Target, YjcQ protein from Coriobacteriia: MARDDMHVIMYTILKYLYECLKSGIDPDPLKFSAEALGINERYWTAIVADLANRGYIRGVVVVHKPSGDVVQVVNPSVTIEGVEFMMENSMMQKALDFVKEAKSAIPFV

Starting binder: SAEVERKARAIAALARTLAKKGVTHVEFMNFVITFIPSLPSREVRELLDEYDRVKAEVDAEQAQ

Here is the predicted structure of the unmutated complex.
């Protein structure tokens, strides 16, 4: 319930971009599309636009139309501000505690 | 690569365990794409689809 909220989705996007940055891998926007995240397009658009407007990600163009905002992801990346937000936000860290426990159970990790 | 496929197989093998712990679709996705950032999008989608099937089965079992 709380683990499916906006903070979990924001963390997922920021963490993926951060891991790509650290690894020298070009991010693939399809890995955090609305479809991949299992959320509707309007919700996805709102989240991604907010991340961009706050300066947590770049490489995203928000187009404001009378029918609503449209987001185009071209060459996405996380900013230092986005990394700091992700690392300091207790709601996001708490929401992923289950994943941390499961990751520790993988024999080769 | 072989290492990427090994990691993907390891995650897939944990699916029922994670589902029993209540790990959601987004949480599982986070695990996959951050643990194996180089995994092709098609293979990520396959893992997510399988997890959703396993999760539905586990949820139904736990509702009985």
């Amino acid at each position: 319930m709380a683990r499916d909220d906006m903070h979990v989705i924001m963390y997922t996007i920021l963490k993926y971009l951060y891991e790509c940055l650290k690894s020298g891998i070009d991010p693939d926007p399809l890995k955090f599309s609305a479809e991949a995240l299992g959320i509707n397009e309007r919700y996805w658009t709102a989240i991604v636009a907010d991340l961009a407007n706050r300066g947590y990600i770049r490489g995203v163009v928000v187009v404001h139309k009378p029918s609503g905002d449209v987001v185009q992801v071209v060459n996405p990346s996380v900013t230092i501000e986005g990394v700091e937000f992700m690392m300091e936000n207790s709601m996001m860290q708490k929401a992923l505690d289950f994943v941390k426990e499961a990751k520790s159970a993988i024999p080769f990790v | 690569s072989a290492e990427v496929e090994r990691k993907a197989r390891a995650i897939a093998a944990l699916a029922r365990t994670l589902a029993k712990k209540g790990v959601t679709h987004v949480e599982f996705m986070n695990f996959v794409i951050t643990f194996i950032p180089s995994l092709p999008s098609r293979e990520v989608r396959e893992l997510l689809d399988e997890y959703d099937r396993v999760k539905a089965e586990v949820d139904a079992e736990q509702a009985q």

All structures and binding effects here are computed, not measured.

## Mutant 1

Problem: Which way does affinity move with the binder swaps N30->V/T34->K?

Solution: Sharply downward, by prediction. In the starting binder, N30 hydrogen-bonds to target T12 and touches target Y11 and L96, while T34 rests against target K15 and Y16. The mutant cannot be placed reliably. Lysine may repel target K15, but neither swap is tested alone.

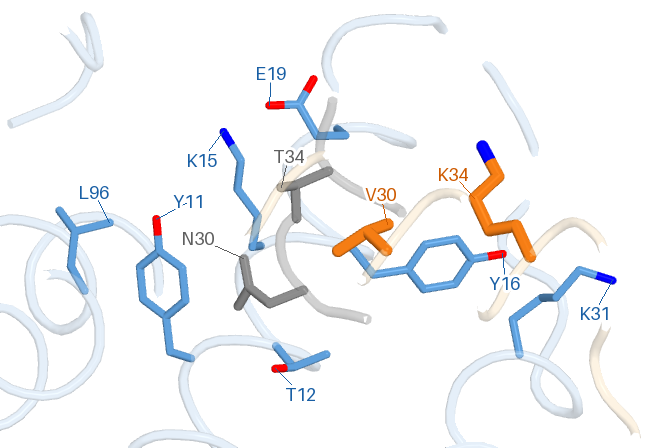
N30->V/T34->K near target T12, K15 and Y16, with old side chains gray, new ones orange and target residues blue. These views use one predicted model apiece and draw its polar contacts as dashes; only those that persist from model to model count as bonds in the text.

## Mutant 2

Problem: What would you expect R6->E/V23->I to do to binding?

Solution: It is predicted to weaken it greatly. Binder R6 has no steady target partner, while loop residue V23 leans on target F98. Isoleucine may crowd that spot, but with two swaps and no dependable complex, the cause stays open.

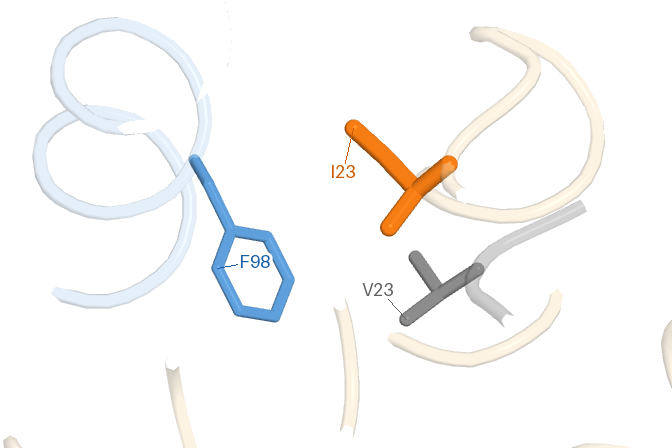
V23->I beside target F98.

## Mutant 3

Problem: Would I33->T/D59->E disrupt binding?

Solution: Yes, severely, in the model. Binder I33, on helix 2, lies against target Y16 and K31, whereas binder D59 makes no lasting contact. The new arrangement is uncertain, though the smaller, polar threonine plausibly offers too little nonpolar surface.

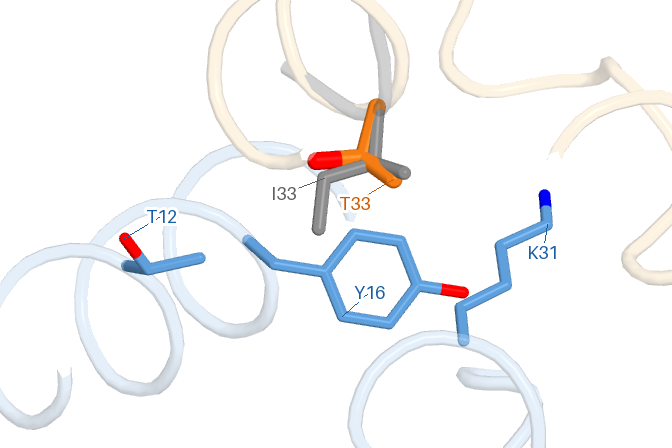
I33->T overlaid on the earlier pose, near target Y16 and K31.

## Mutant 4

Problem: Does V26->M/N30->H lose or gain affinity relative to the running best?

Solution: It loses predicted affinity. Binder V26 nestles among target V8, I9 and L37, and binder N30 bonds to target T12. The replacements may be the wrong shape for these sites, but their contacts are unresolved.

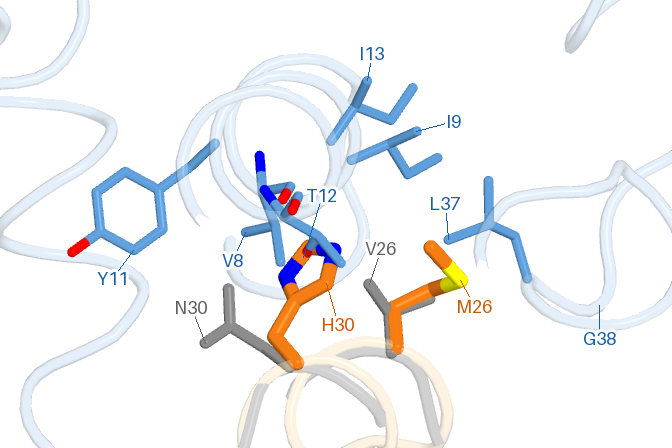
V26->M/N30->H overlaid on the earlier pose, near target V8, I9, T12 and L37.

## Mutant 5

Problem: Would the binder bind better or worse after L48->W?

Solution: Worse, the prediction says. Binder L48, on helix 3, only grazes target A36. Tryptophan yields no trustworthy placement, perhaps because its large ring lacks room.

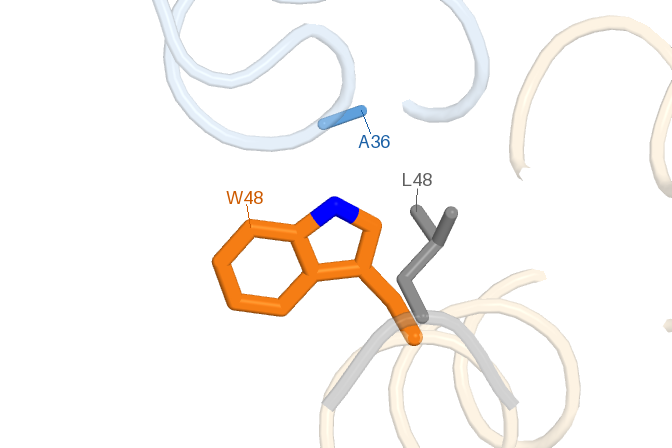
L48->W beside target A36.

## Mutant 6

Problem: If the L39->T mutant were made, would it lose grip on the target?

Solution: Yes, its grip is expected to loosen greatly. Binder L39 makes a backbone hydrogen bond to target K31, and the mutant finds no clear docking position. Threonine has the same backbone atoms, so leucine may help by holding its loop in shape.

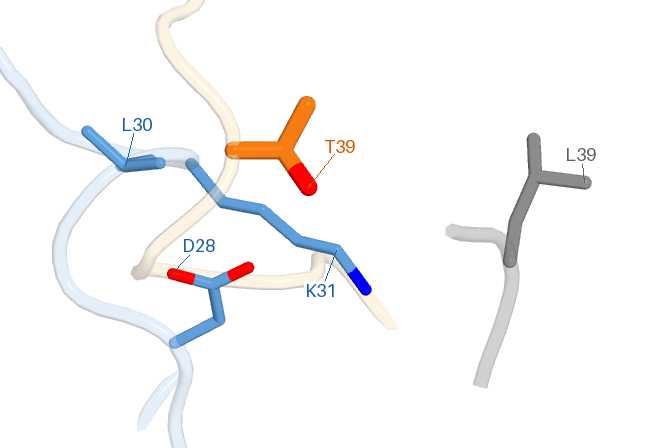
L39->T overlaid on the earlier pose, near target D28, L30 and K31.

## Mutant 7

Problem: In which direction does V23->D/N30->L move affinity?

Solution: Downward, as computed. The swaps put a charge where binder V23 meets target F98 and remove the amide that bonds to target T12. Aspartate is a poor partner for a nonpolar ring, but the new contacts are unknown and the pair cannot apportion blame.

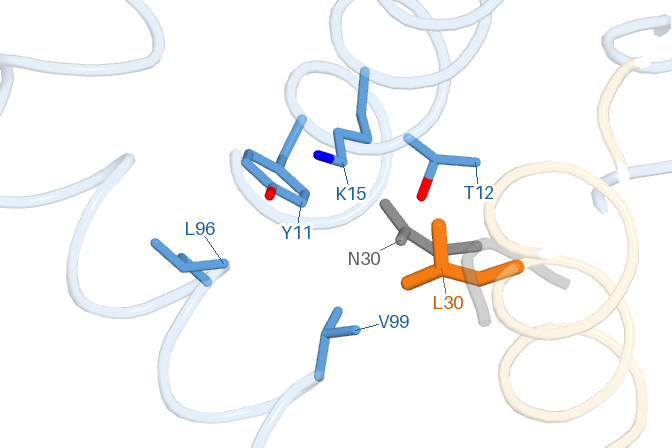
N30->L near target Y11, T12, K15 and V99.

## Mutant 8

Problem: What, if anything, should L18->G do to binding strength?

Solution: A large drop is predicted, with no settled complex. Binder L18, on helix 1, covers target A102. Glycine removes that hydrophobic side chain and tends to destabilize helices, and either effect could matter.

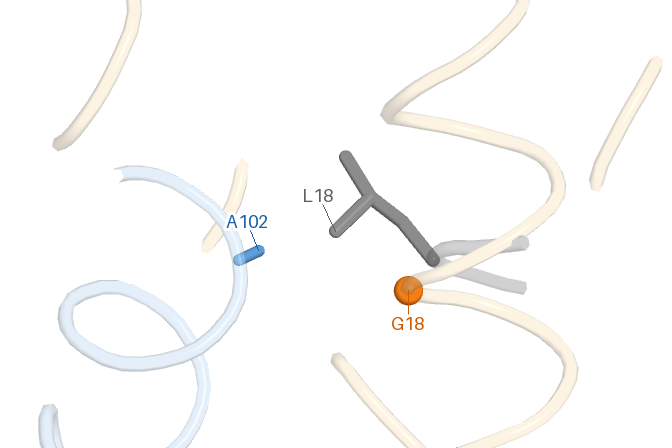
L18->G overlaid on the earlier pose, beside target A102.

## Mutant 9

Problem: Would L18->A/L39->V disturb binding?

Solution: Yes, modelled binding suffers badly. The original residues meet target A102 and K31 respectively, and their replacements cannot be located with confidence. Alanine suits helices but reaches less far, while valine might distort the loop.

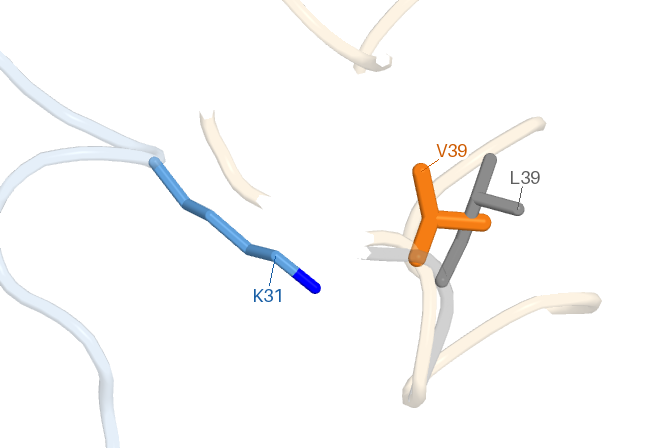
L39->V beside target K31.

## Mutant 10

Problem: Does I11->M/T34->H gain or lose affinity?

Solution: It loses a great deal, by prediction. Binder I11 has no consistent target contact, while binder T34 adjoins target K15 and Y16. A histidine ring may fit poorly there, though no reliable structure shows this and methionine could contribute.

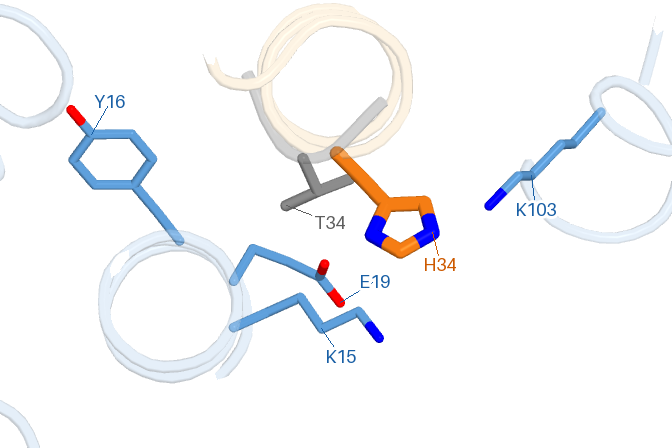
T34->H overlaid on the earlier pose, near target K15 and Y16.

## Mutant 11

Problem: Is binding better or worse after N30->D?

Solution: Worse in the model, with the binder's position left uncertain. Aspartate resembles asparagine in size but is charged. Burying that charge against target Y11, T12 and L96 is probably costly.

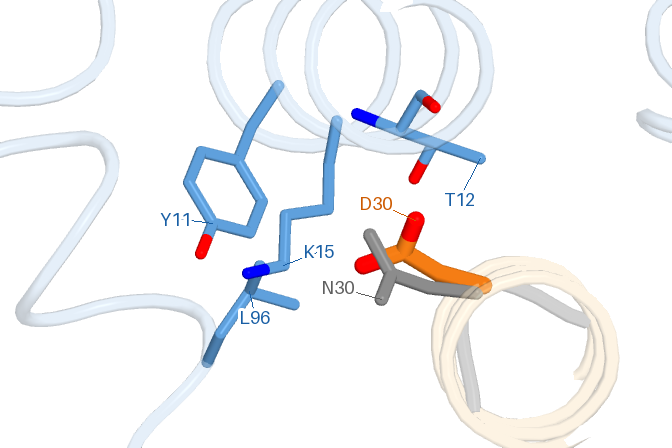
N30->D overlaid on the earlier pose, near target Y11, T12 and L96.

## Mutant 12

Problem: Would L14->W/I33->M loosen the binder's grip?

Solution: Yes, a looser grip is predicted. Binder L14 touches target I106, and binder I33 touches target Y16 and K31. Both swaps stay hydrophobic, suggesting that shape matters too, but no firm new contacts emerge.

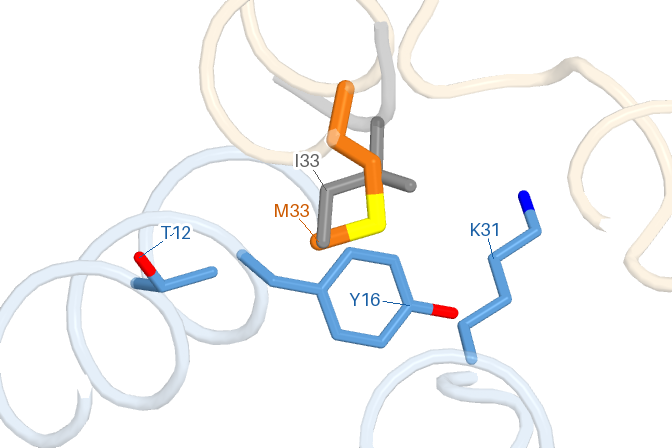
I33->M near target Y16 and K31.

## Mutant 13

Problem: Where does affinity go with I11->K?

Solution: Downward, by prediction. Binder I11 has no stable target partner and the mutant's placement is unclear, so contacts do not explain this. Lysine might unsettle the binder's own fold.

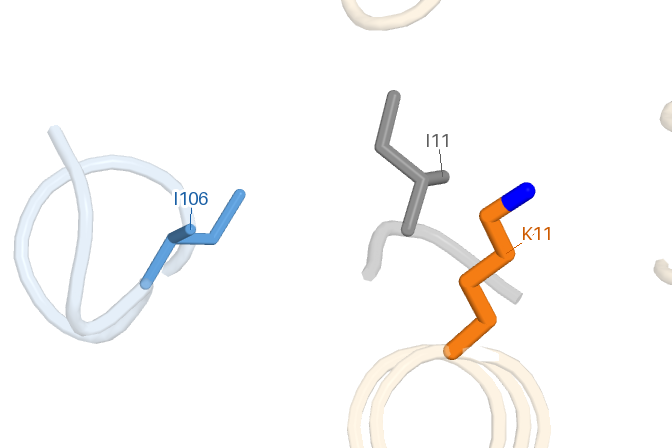
I11->K overlaid on the earlier pose, with target I106.

## Mutant 14

Problem: What would you expect from F35->T/S41->A?

Solution: Much stronger predicted binding, and this mutant replaces the start as the running best. Binder F35 presses on target K103, which threonine merely brushes. Binder S41 hydrogen-bonds to target D28, whereas alanine just skims target D28, L30 and K31. Binder F31 also loses contact with target V99. These thinner contacts do not explain the gain, and neither swap earns sole credit.

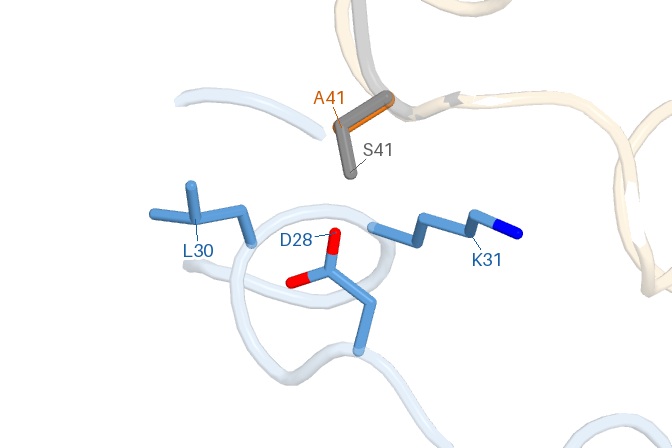
S41->A near target D28, L30 and K31.

## Mutant 15

Problem: Would adding M29->L disrupt binding?

Solution: No, it greatly enhances modelled binding and is carried forward. Both side chains sit on helix 2 against target A36 and L37. With the partners unchanged, the branched, less flexible leucine may simply fit this nonpolar patch more snugly.

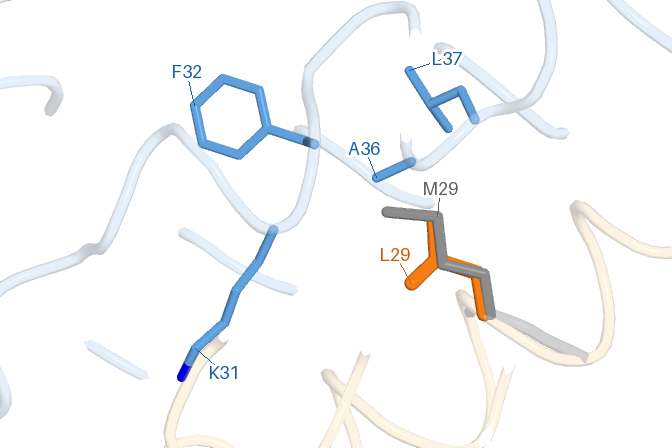
M29->L near target A36 and L37.

## Mutant 16

Problem: Does F31->Y/I33->Y lose or gain affinity against the running best?

Solution: It loses heavily in the prediction, so neither swap is kept. At binder position 31, tyrosine retains target K103 and I106 but trades A102 for V99. At 33, it retains target Y16 and K31 and adds a hydrogen bond to the K31 backbone.

Elsewhere, binder V26 and L29 gain contact with target T12, but binder N30 loses its bond to that residue, and binder T34 and V44 part from target Y16 and K31 respectively. The added bulk may shift the whole interface.

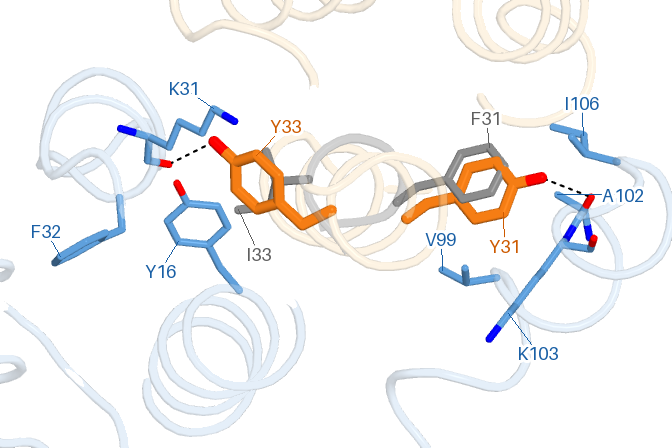
F31->Y/I33->Y near target Y16, K31, V99 and K103.

## Mutant 17

Problem: Would the binder bind better or worse after L14->N/N30->L?

Solution: Better, as computed, and both swaps join the running best. Binder position 14 keeps target I106 but loses A105. Binder L30 gives up the hydrogen bond to target T12, still touches it and Y11, and adds target K15 and V99. Binder L18 also reaches target I106.

Wider nonpolar contact may outweigh the lost bond, though neither swap is isolated. N30->L also appears in mutant 7, so that setback may reflect V23->D or the different background.

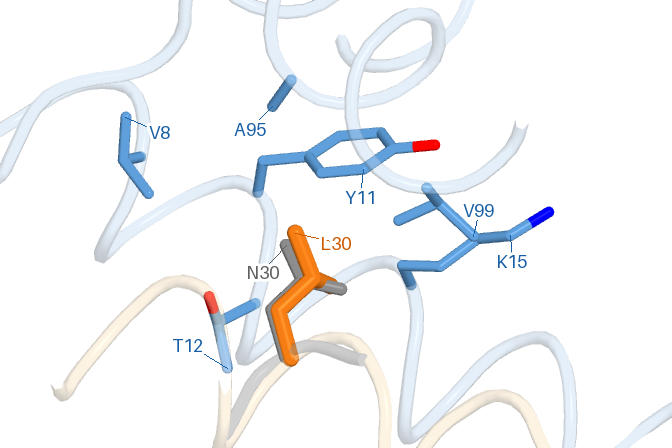
N30->L among target Y11, T12, K15 and V99.

## Mutant 18

Problem: If A10->I/S38->Q were made, would it lose grip?

Solution: No, its predicted grip stays about the same, and the running best stands. Binder A10 grazes target I106, P107 and V109, while isoleucine settles against target F108 and V109. Glutamine at binder position 38 firms up a faint contact with target I25. All these partners lie in loops, where extra contact may be worth little.

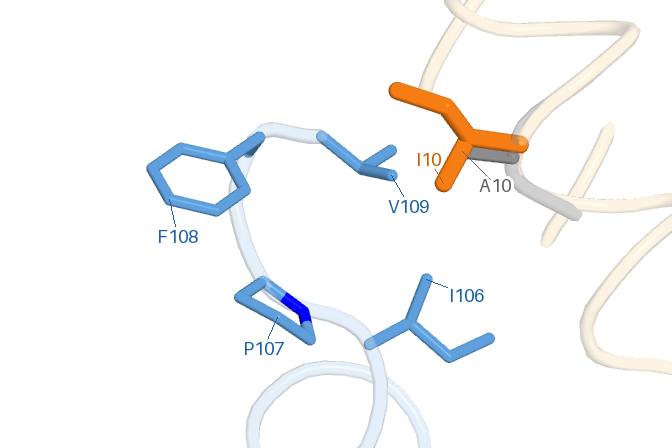
A10->I near target F108 and V109.

## What the predictions favor

The overall best carries L14->N/M29->L/N30->L/F35->T/S41->A and is predicted to bind far better than the start: SAEVERKARAIAANARTLAKKGVTHVEFLLFVITTIPSLPAREVRELLDEYDRVKAEVDAEQAQ

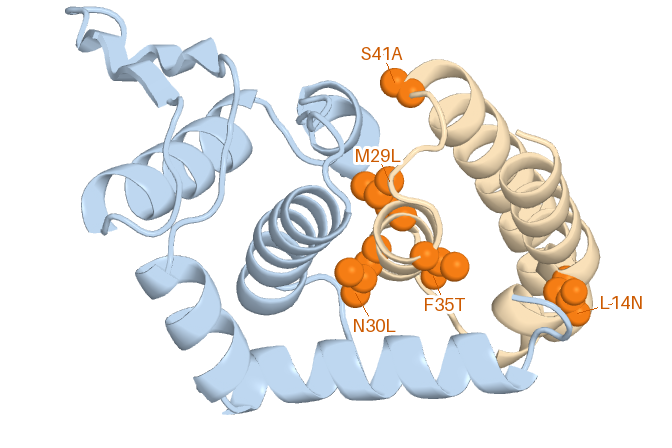
The whole final complex, with the target pale blue, the binder pale orange and side chains differing from the start as orange spheres.

The predictions favor a largely nonpolar face on binder helix 2. V26 meets target V8, I9 and L37, and L30 spans target Y11, T12, K15 and V99. Leucine at 29, against target A36 and L37, is the only gain traced to a single swap. Binder F31 covers target A102, K103 and I106, while binder I33 and the small T34 share target Y16.

Around this face, the models favor hydrophobic binder L18 and V23, against target A102 and F98. Hydrogen bonds run from binder T24 and H25 to target D4 and A36, and from the backbone of binder P37 and L39 to target K31. Small residues at binder positions 35 and 41 are favored as a pair.

In the binder, the predictions argue against lysine at 11, glycine at 18, aspartate at 30, threonine at 39 and tryptophan at 48. Replacing V23, V26, F31, I33 or T34 also looks risky, although that evidence comes only from paired swaps.